Side-chain replacements in a nanobody designed against a Chloroflexota LigA domain protein

The starting design was a 125-residue nanobody (VHH) that rested its CDR2 and CDR3 loops on a largely helical surface of its target, an extradiol ring-cleavage dioxygenase LigAB LigA subunit domain-containing protein from Chloroflexota. All structures and effects on binding described here were computed, not measured.

Target sequence: MATLAQMDRLIGRALFDAEFRALLLADPEQAARQLRYRLDGGQIARIRSLDAQALDEIARRFESAIAQPVQSLSFW

Starting nanobody: QVQLVESGGGSVQAGGSLRLSCAASGQISSIYAMGWFRQAPGKEREGVAALFVRSGVTYYADSVKGRFTVSLDNAKNTVYLQMNSLKPEDTALYYCAAALRRPFSVLTPESYDYWGQGTQVTVSA

Folding the sequences together gives this model.
Amino acid sequence: MATLAQMDRLIGRALFDAEFRALLLADPEQAARQLRYRLDGGQIARIRSLDAQALDEIARRFESAIAQPVQSLSFW
Amino acid sequence: QVQLVESGGGSVQAGGSLRLSCAASGQISSIYAMGWFRQAPGKEREGVAALFVRSGVTYYADSVKGRFTVSLDNAKNTVYLQMNSLKPEDTALYYCAAALRRPFSVLTPESYDYWGQGTQVTVSA
């Protein structure tokens, strides 16, 4: 149901927004509804299989990599 | 300033349950997320669970998912960690922490601004 671009946006937001990521992992359909996307059963199953702790560490490393001395990143 | 006081630690046999409490006081209206961490002897402090105060949504490390539940009692400004099906590897000093900002990561100690002093949990085989 969701396109590749929509899946990219879901995952991208989950990377930058730990609260959205927590919702996505717990209730993928509700998280997708916040963006007006629809997921099929296969997409839901894939999301539910994601490793929450591994995703949190990836998010930490990404934040560290882009958190250069640039003021705009501190106000997301 | 935020103050956090943990309680509820103790000794139990494997398969048992404990409920930890974290009472928050001070300027608690600014808290974005509450986290539970643990540190076993000789290991680094690791994230166990987090709760986002406004939405109530929760986040768990994979090692405790399905066994631990974090919850919030707004009336008492207290966060709980219900620990079921405890294993010897859950033995650690457990800390409560509060974050006042929005980091990308919530299972990382550096994301948290205030810490309790910890409560010991010991699980015997």
């Amino acid at each position: 149901m969701a396109t590749l671009a929509q899946m990219d946006r879901l995952i991208g937001r989950a990377l930058f927004d730990a609260e959205f990521r927590a919702l996505l992992l717990a209730d993928p359909e509700q998280a997708a509804r916040q963006l007006r996307y629809r997921l099929d059963g296969g997409q839901i199953a894939r999301i539910r299989s994601l490793d929450a702790q591994a995703l949190d560490e990836i998010a930490r490393r990404f934040e560290s990599a882009i958190a250069q001395p640039v003021q705009s990143l501190s106000f997301w | 300033q935020v103050q956090l006081v943990e309680s509820g630690g103790g000794s139990v046999q494997a398969g048992g349950s404990l409920r930890l409490s974290c009472a928050a006081s001070g300027q608690i209206s600014s808290i974005y997320a509450m986290g539970w961490f643990r540190q076993a002897p000789g290991k680094e402090r690791e994230g166990v669970a987090a709760l986002f105060v406004r939405s109530g949504v929760t986040y768990y490390a994979d090692s405790v998912k399905g066994r631990f539940t974090v919850s919030l009692d707004n009336a008492k400004n207290t966060v709980y960690l219900q620990m079921n099906s405890l294993k010897p590897e859950d033995t650690a000093l457990y800390y409560c922490a509060a974050a006042l900002r929005r980091p990308f990561s919530v299972l990382t100690p550096e994301s948290y601004d205030y810490w309790g002093q910890g409560t010991q949990v010991t699980v015997s085989a």

Numbering runs sequentially along each chain and follows no antibody scheme. In CDR2, Phe52, Ser55 and Val57 covered the target's Ala18, Glu19, Ala22 and Leu23, while Tyr59 reached from target Arg21 to Asp56. In CDR3, residues 104 to 108 lay along the target helix bearing Asp56, Arg60 and Glu63. Each variant was made by replacing nanobody residues in the parent, the best design up to that point.

The first variant changed tyrosine 59 to glutamine and serine 105 to asparagine. Tyr59 had hydrogen-bonded to target Arg21 and the Ala52 backbone and lain against Ala22 and Asp56; Ser105 had bonded to target Asp56 and touched Arg60. The pair was predicted to weaken binding greatly. No reliable bound arrangement emerged, perhaps because the new amides, though able to hydrogen-bond, reproduced neither the ring's breadth nor serine's short reach.

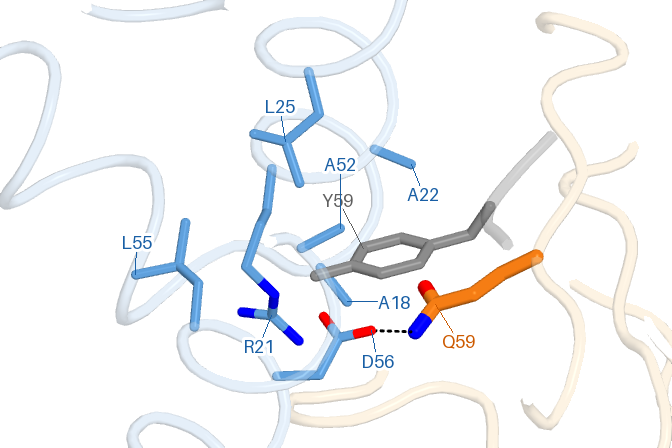
Tyrosine 59 to glutamine near target Arg21, Ala52 and Asp56, with the old side chain gray, the new one orange and target residues blue. Throughout, dashed lines are the polar contacts of just the one model drawn; a bond that most other predictions lack is treated as absent in the text.

Next came phenylalanine 52 to lysine and serine 105 to tyrosine. Phe52 had covered target Ala18, Glu19 and Ala22, and Ser105 had sat by target Asp56 and Arg60. This combination was computed to be highly unfavorable, and the nanobody could not be placed with confidence. Lysine may have suited the alanine patch poorly, or tyrosine may have crowded the helix.

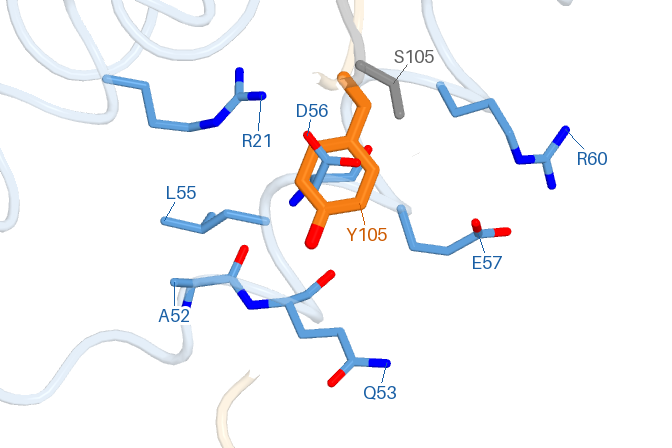
Serine 105 to tyrosine, overlaid on the parent's pose, near target Asp56 and Arg60.

The third variant combined alanine 33 to threonine, proline 103 to serine and phenylalanine 104 to leucine. Ala33 had made no lasting contact, Pro103 had grazed target Ala18 and Glu63, and Phe104 had rested against target Phe16, Ala59, Glu63 and Ile66. The variant was superior by the score and became the parent. Leu104 gave up target Ile66 but kept the other contacts, including backbone hydrogen bonds to Arg21 and Glu63. Thr33 and Ser103 added none, and nanobody Val106 left target Ala18. The contacts did not explain the gain.

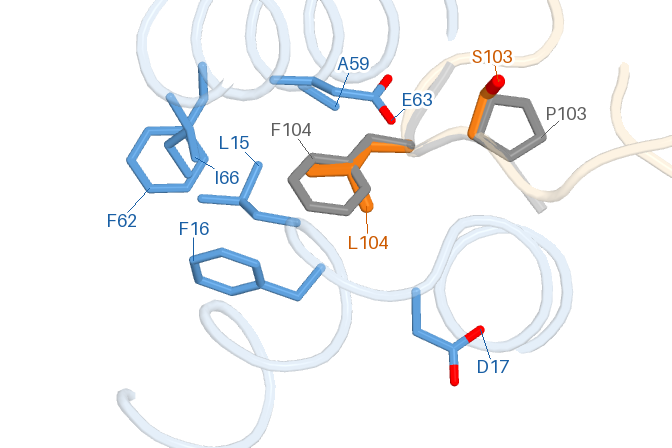
Phenylalanine 104 to leucine and proline 103 to serine, near target Phe16, Ala59 and Glu63.

Leucine 107 to asparagine was then paired with threonine 108 to lysine. Leu107 had touched target Gln53 and Asp56, bonding to the latter through its backbone, and Thr108 had leaned on target Arg60. The result was expected to be a much weaker binder, with no dependable pose. Repulsion between the new lysine and target Arg60 was one plausible cause.

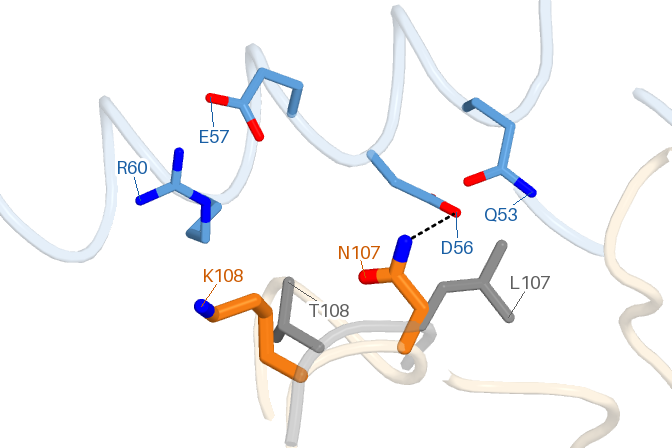
Leucine 107 to asparagine and threonine 108 to lysine, near target Gln53, Asp56 and Arg60.

Another variant changed serine 55 to threonine and threonine 108 to tyrosine. Ser55 had hydrogen-bonded to target Glu19, while Thr108 had met only target Arg60. Predicted binding was essentially unchanged, and the parent was kept. Thr55 preserved the bond and pressed against Glu19, Tyr108 spread over target Asp56, Glu57 and Arg60, and nanobody Glu110 formed a salt bridge with that arginine. Added contact thus brought no clear advantage here.

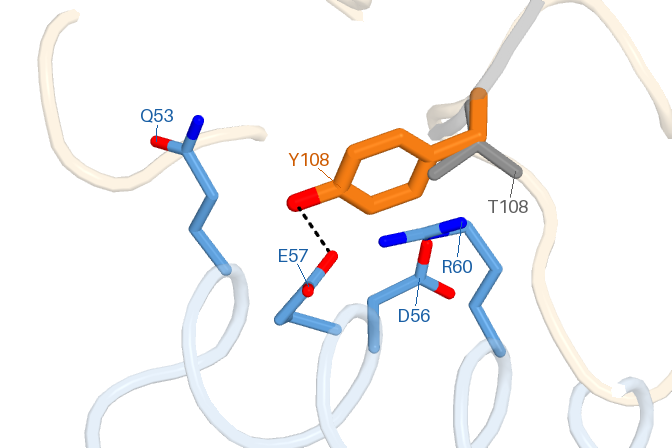
Threonine 108 to tyrosine, near target Asp56, Glu57 and Arg60.

The sixth variant took phenylalanine 52 to tyrosine and leucine 104 to phenylalanine. Phe52 had lain on target Ala18 and Glu19, and Leu104 on target Phe16, Ala59 and Glu63. The replacements were expected to hurt badly, and no trustworthy complex was obtained. Because the starting design had docked with Phe104, suspicion fell more on the added hydroxyl at 52, which may have lacked room.

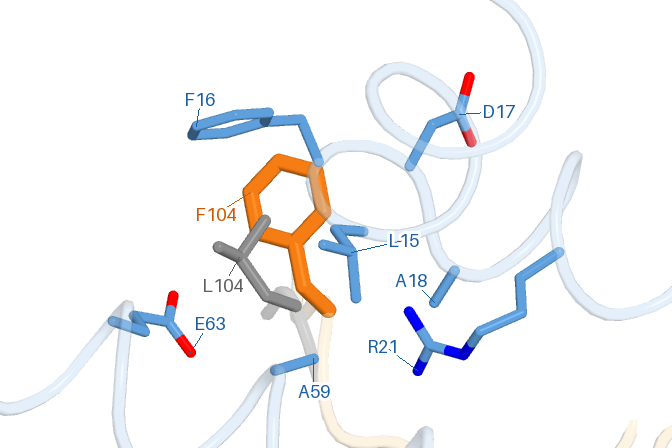
Leucine 104 to phenylalanine, overlaid on the parent's pose, near target Phe16, Ala59 and Glu63.

Serine 55 to proline was tested with tyrosine 59 to tryptophan. Ser55 had bonded to target Glu19, and Tyr59 had nestled among target Arg21, Ala22, Leu25, Ala52 and Asp56. The variant was far inferior by the score, and its placement was uncertain. Proline lacks a hydroxyl and constrains the backbone, while tryptophan may have been too large for the tyrosine's site; either could have been responsible.

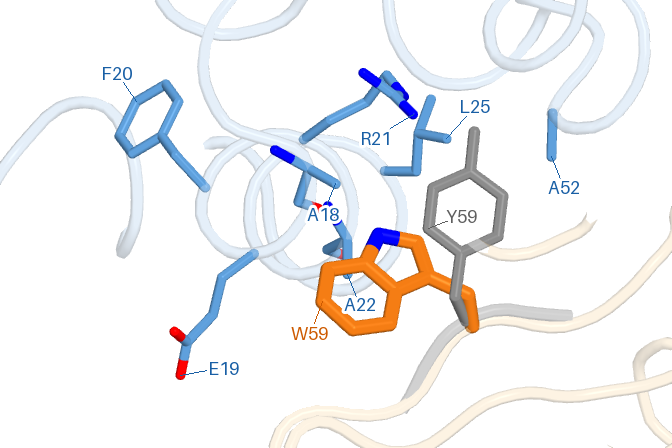
Tyrosine 59 to tryptophan, overlaid on the parent's pose, near target Arg21, Ala22 and Ala52.

Also in CDR2, serine 55 to isoleucine accompanied valine 57 to aspartate. The serine had engaged target Glu19, and the valine had touched target Ala22. Binding was predicted to weaken sharply, with no convincing pose. Isoleucine could not supply serine's side-chain hydrogen bond, and aspartate probably put a negative charge on a nonpolar patch close to the acidic Glu19.

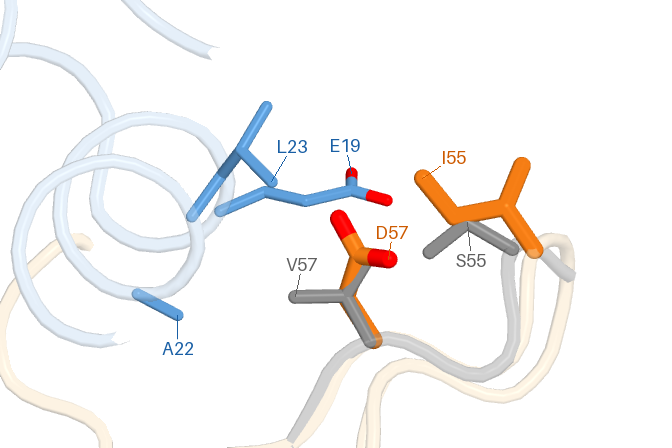
Serine 55 to isoleucine and valine 57 to aspartate, overlaid on the parent's pose, near target Glu19, Ala22 and Leu23.

The ninth variant changed arginine 102 to lysine, leucine 104 to isoleucine and threonine 108 to glutamate. Arg102 had formed a salt bridge with target Asp17, Leu104 had occupied the site by target Phe16 and Ala59, and Thr108 had touched target Arg60. Together these were computed to be very unfavorable. Without a credible pose the cause stayed unclear, although lysine's shorter reach or isoleucine's branching near the backbone could have mattered.

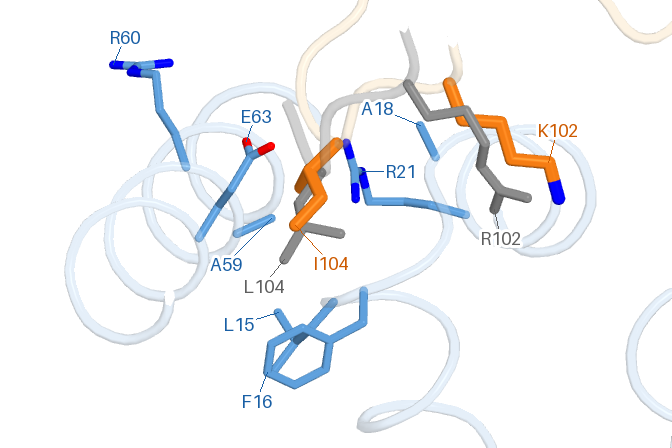
Leucine 104 to isoleucine and arginine 102 to lysine, near target Phe16, Ala59 and Glu63.

Serine 55 to threonine returned alongside tyrosine 59 to valine and serine 103 to glycine. Ser55 had bonded to target Glu19, Tyr59 had spanned target Arg21 and Ala52, and Ser103 had brushed target Ala18 and Glu63. This variant was expected to be a far weaker binder. Thr55 and Gly103 maintained their predecessors' contacts, but Val59 scarcely reached target Ala22 and Ala52, and nanobody Asp62 lost a hydrogen bond to the Ala52 backbone. Removal of the tyrosine was the likeliest cause.

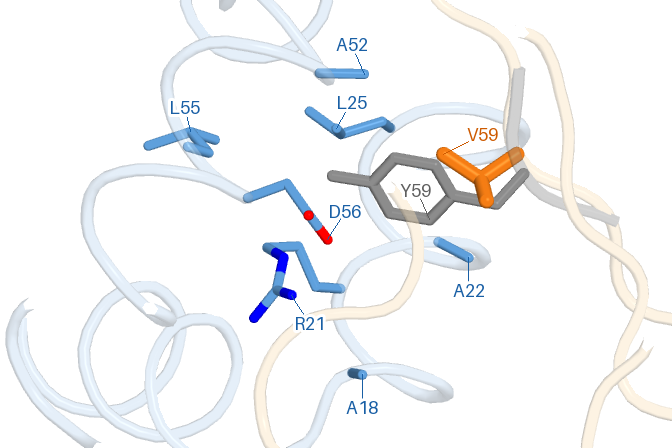
Tyrosine 59 to valine, near target Arg21, Ala22 and Ala52.

Valine 53 to proline was then combined with threonine 108 to tyrosine. Val53 had had no persistent partner, and Thr108 had rested on target Arg60. The pair was predicted to strengthen binding and was carried forward. Tyr108 again covered target Asp56, Glu57 and Arg60, the salt bridge from nanobody Glu110 reappeared, and nanobody Val57 reached target Leu23. Pro53 made no steady contact but may have helped shape CDR2. Since Tyr108 had been neutral alongside Thr55, it could not be given sole credit.

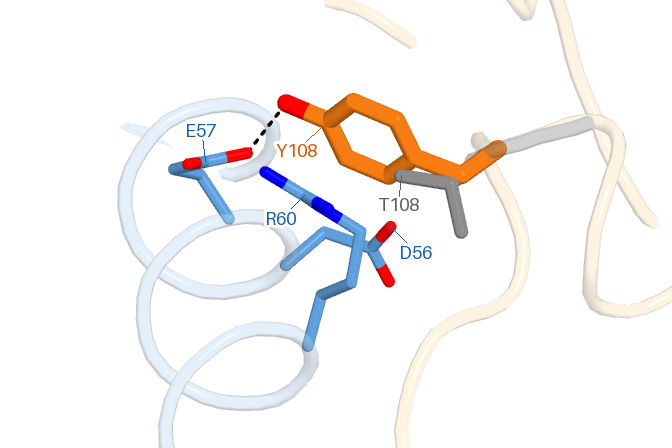
Threonine 108 to tyrosine, beside target Asp56, Glu57 and Arg60.

The twelfth variant changed tyrosine 59 to aspartate and leucine 104 to methionine. Tyr59 had still lain among target Arg21, Ala52 and Asp56, and Leu104 against target Phe16, Ala59 and Glu63. The replacements were expected to hurt severely. Met104 kept leucine's contacts and added target Phe62, whereas Asp59 touched only target Ala22 and sat near the like charge of Asp56. Nanobody Leu107 also left target Gln53. Lost packing and repulsion at position 59 probably dominated.

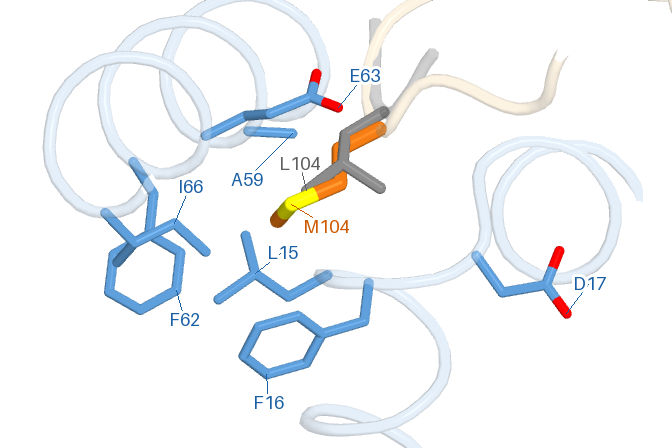
Leucine 104 to methionine, near target Phe16, Ala59, Phe62 and Glu63.

Threonine 33 to alanine, a reversion, was made with leucine 107 to serine. Thr33 had lacked a stable contact, while Leu107 had lain against target Gln53 and Asp56. The variant was computed to be favorable and became the parent. Ser107 bonded to Asp56 through its hydroxyl as well as its backbone, which plausibly suited this acidic spot better than leucine did. CDR2 contacts also shifted: Arg54 gained a salt bridge and Ser55 a backbone bond to target Glu19, while Tyr59 let go of target Arg21 and Ala22. Its bond to Arg21 was apparently dispensable in this setting.

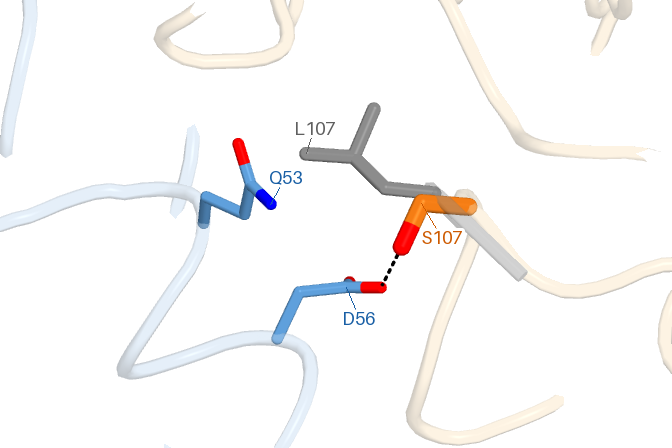
Leucine 107 to serine, near target Gln53 and Asp56.

The next variant comprised valine 57 to alanine, leucine 104 to phenylalanine and tyrosine 108 to threonine. Val57 had covered target Ala22 and Leu23; Leu104 had met target Phe16, Ala59, Phe62 and Glu63; and Tyr108 had lain on target Glu57 and Arg60. It was inferior by the score. Ala57 and Phe104 kept the same partners, but Thr108 lost Glu57, nanobody Glu110 lost its salt bridge, and nanobody Ser105 no longer pressed on target Asp56. These losses may have outweighed new contacts from nanobody Tyr32 to target Asp17, Ala18 and Glu19.

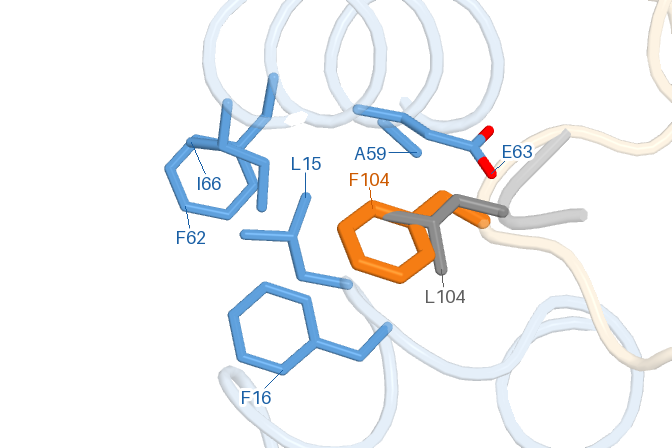
Leucine 104 to phenylalanine, near target Phe16, Ala59, Phe62 and Glu63.

Arginine 54 to lysine was tried with valine 106 to proline. Arg54 had paired with target Glu19, and the Val106 backbone had hydrogen-bonded to target Asp56. Binding was predicted to weaken greatly, and the modelled complex was unreliable. Proline has no backbone amide hydrogen and so probably removed the bond to Asp56, although the lysine may also have contributed.

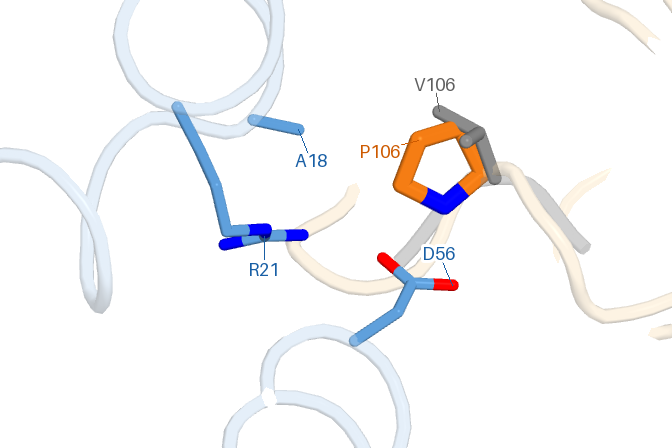
Valine 106 to proline, near target Ala18, Arg21 and Asp56.

Phenylalanine 52 to lysine was also combined with serine 107 to lysine. Phe52 had covered target Ala18, Glu19 and Ala22, and Ser107 had bonded to target Asp56. A much weaker binder was expected, and no well-defined pose was found. Although each position had an acidic target residue nearby, charge seemingly could not substitute for the fit of the ring or the small hydroxyl group.

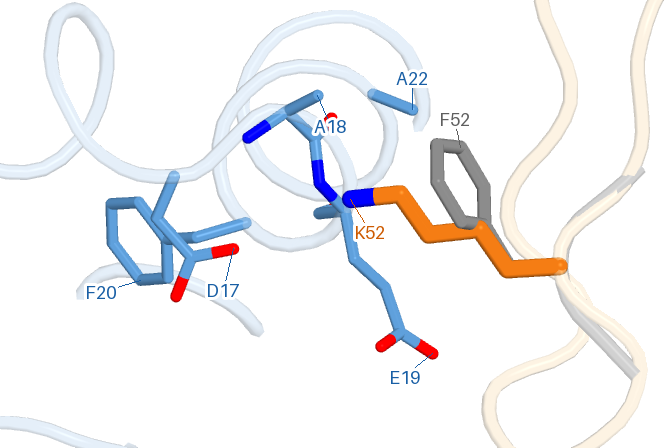
Phenylalanine 52 to lysine, overlaid on the parent's pose, near target Ala18, Glu19 and Ala22.

The best design overall was the thirteenth variant, which was far superior to the start by the score and had a confidently predicted interface. It differed from the start by Pro53, Ser103, Leu104, Ser107 and Tyr108.

Final nanobody: QVQLVESGGGSVQAGGSLRLSCAASGQISSIYAMGWFRQAPGKEREGVAALFPRSGVTYYADSVKGRFTVSLDNAKNTVYLQMNSLKPEDTALYYCAAALRRSLSVSYPESYDYWGQGTQVTVSA

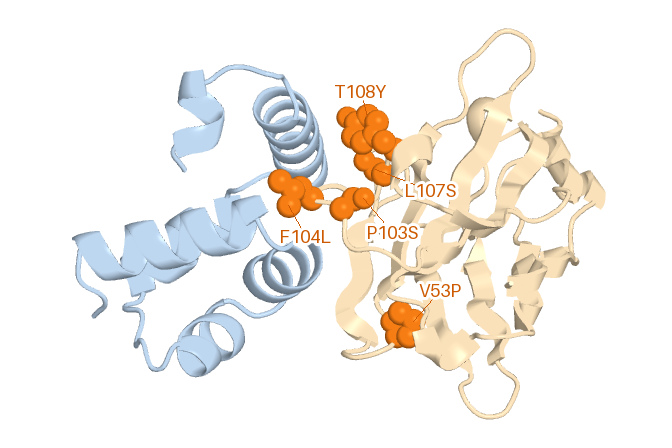
The final complex, with the target pale blue, the nanobody pale orange and side chains that differ from the start as orange spheres.

In CDR3, the predictions favored hydrogen bonds to target Asp56 from the backbone at 106 and 107 and from a serine at 107, with another serine at 105. They also favored leucine at 104 against target Phe16 and Ala59, tyrosine at 108 with Glu110 around target Arg60, and arginine at 102 opposite target Asp17. In CDR2, they favored nonpolar Phe52 and Val57 over target Ala18, Ala22 and Leu23, an arginine at 54 and a small hydroxyl side chain at 55 facing target Glu19, and tyrosine at 59. Variants with a charge at 52, 57, 59, 107 or 108, proline at 55 or 106, a larger residue at 105, or any tested replacement of Phe52 or Tyr59 were strongly disfavored. Because replacements were always made together, these preferences remained inferences for any single position.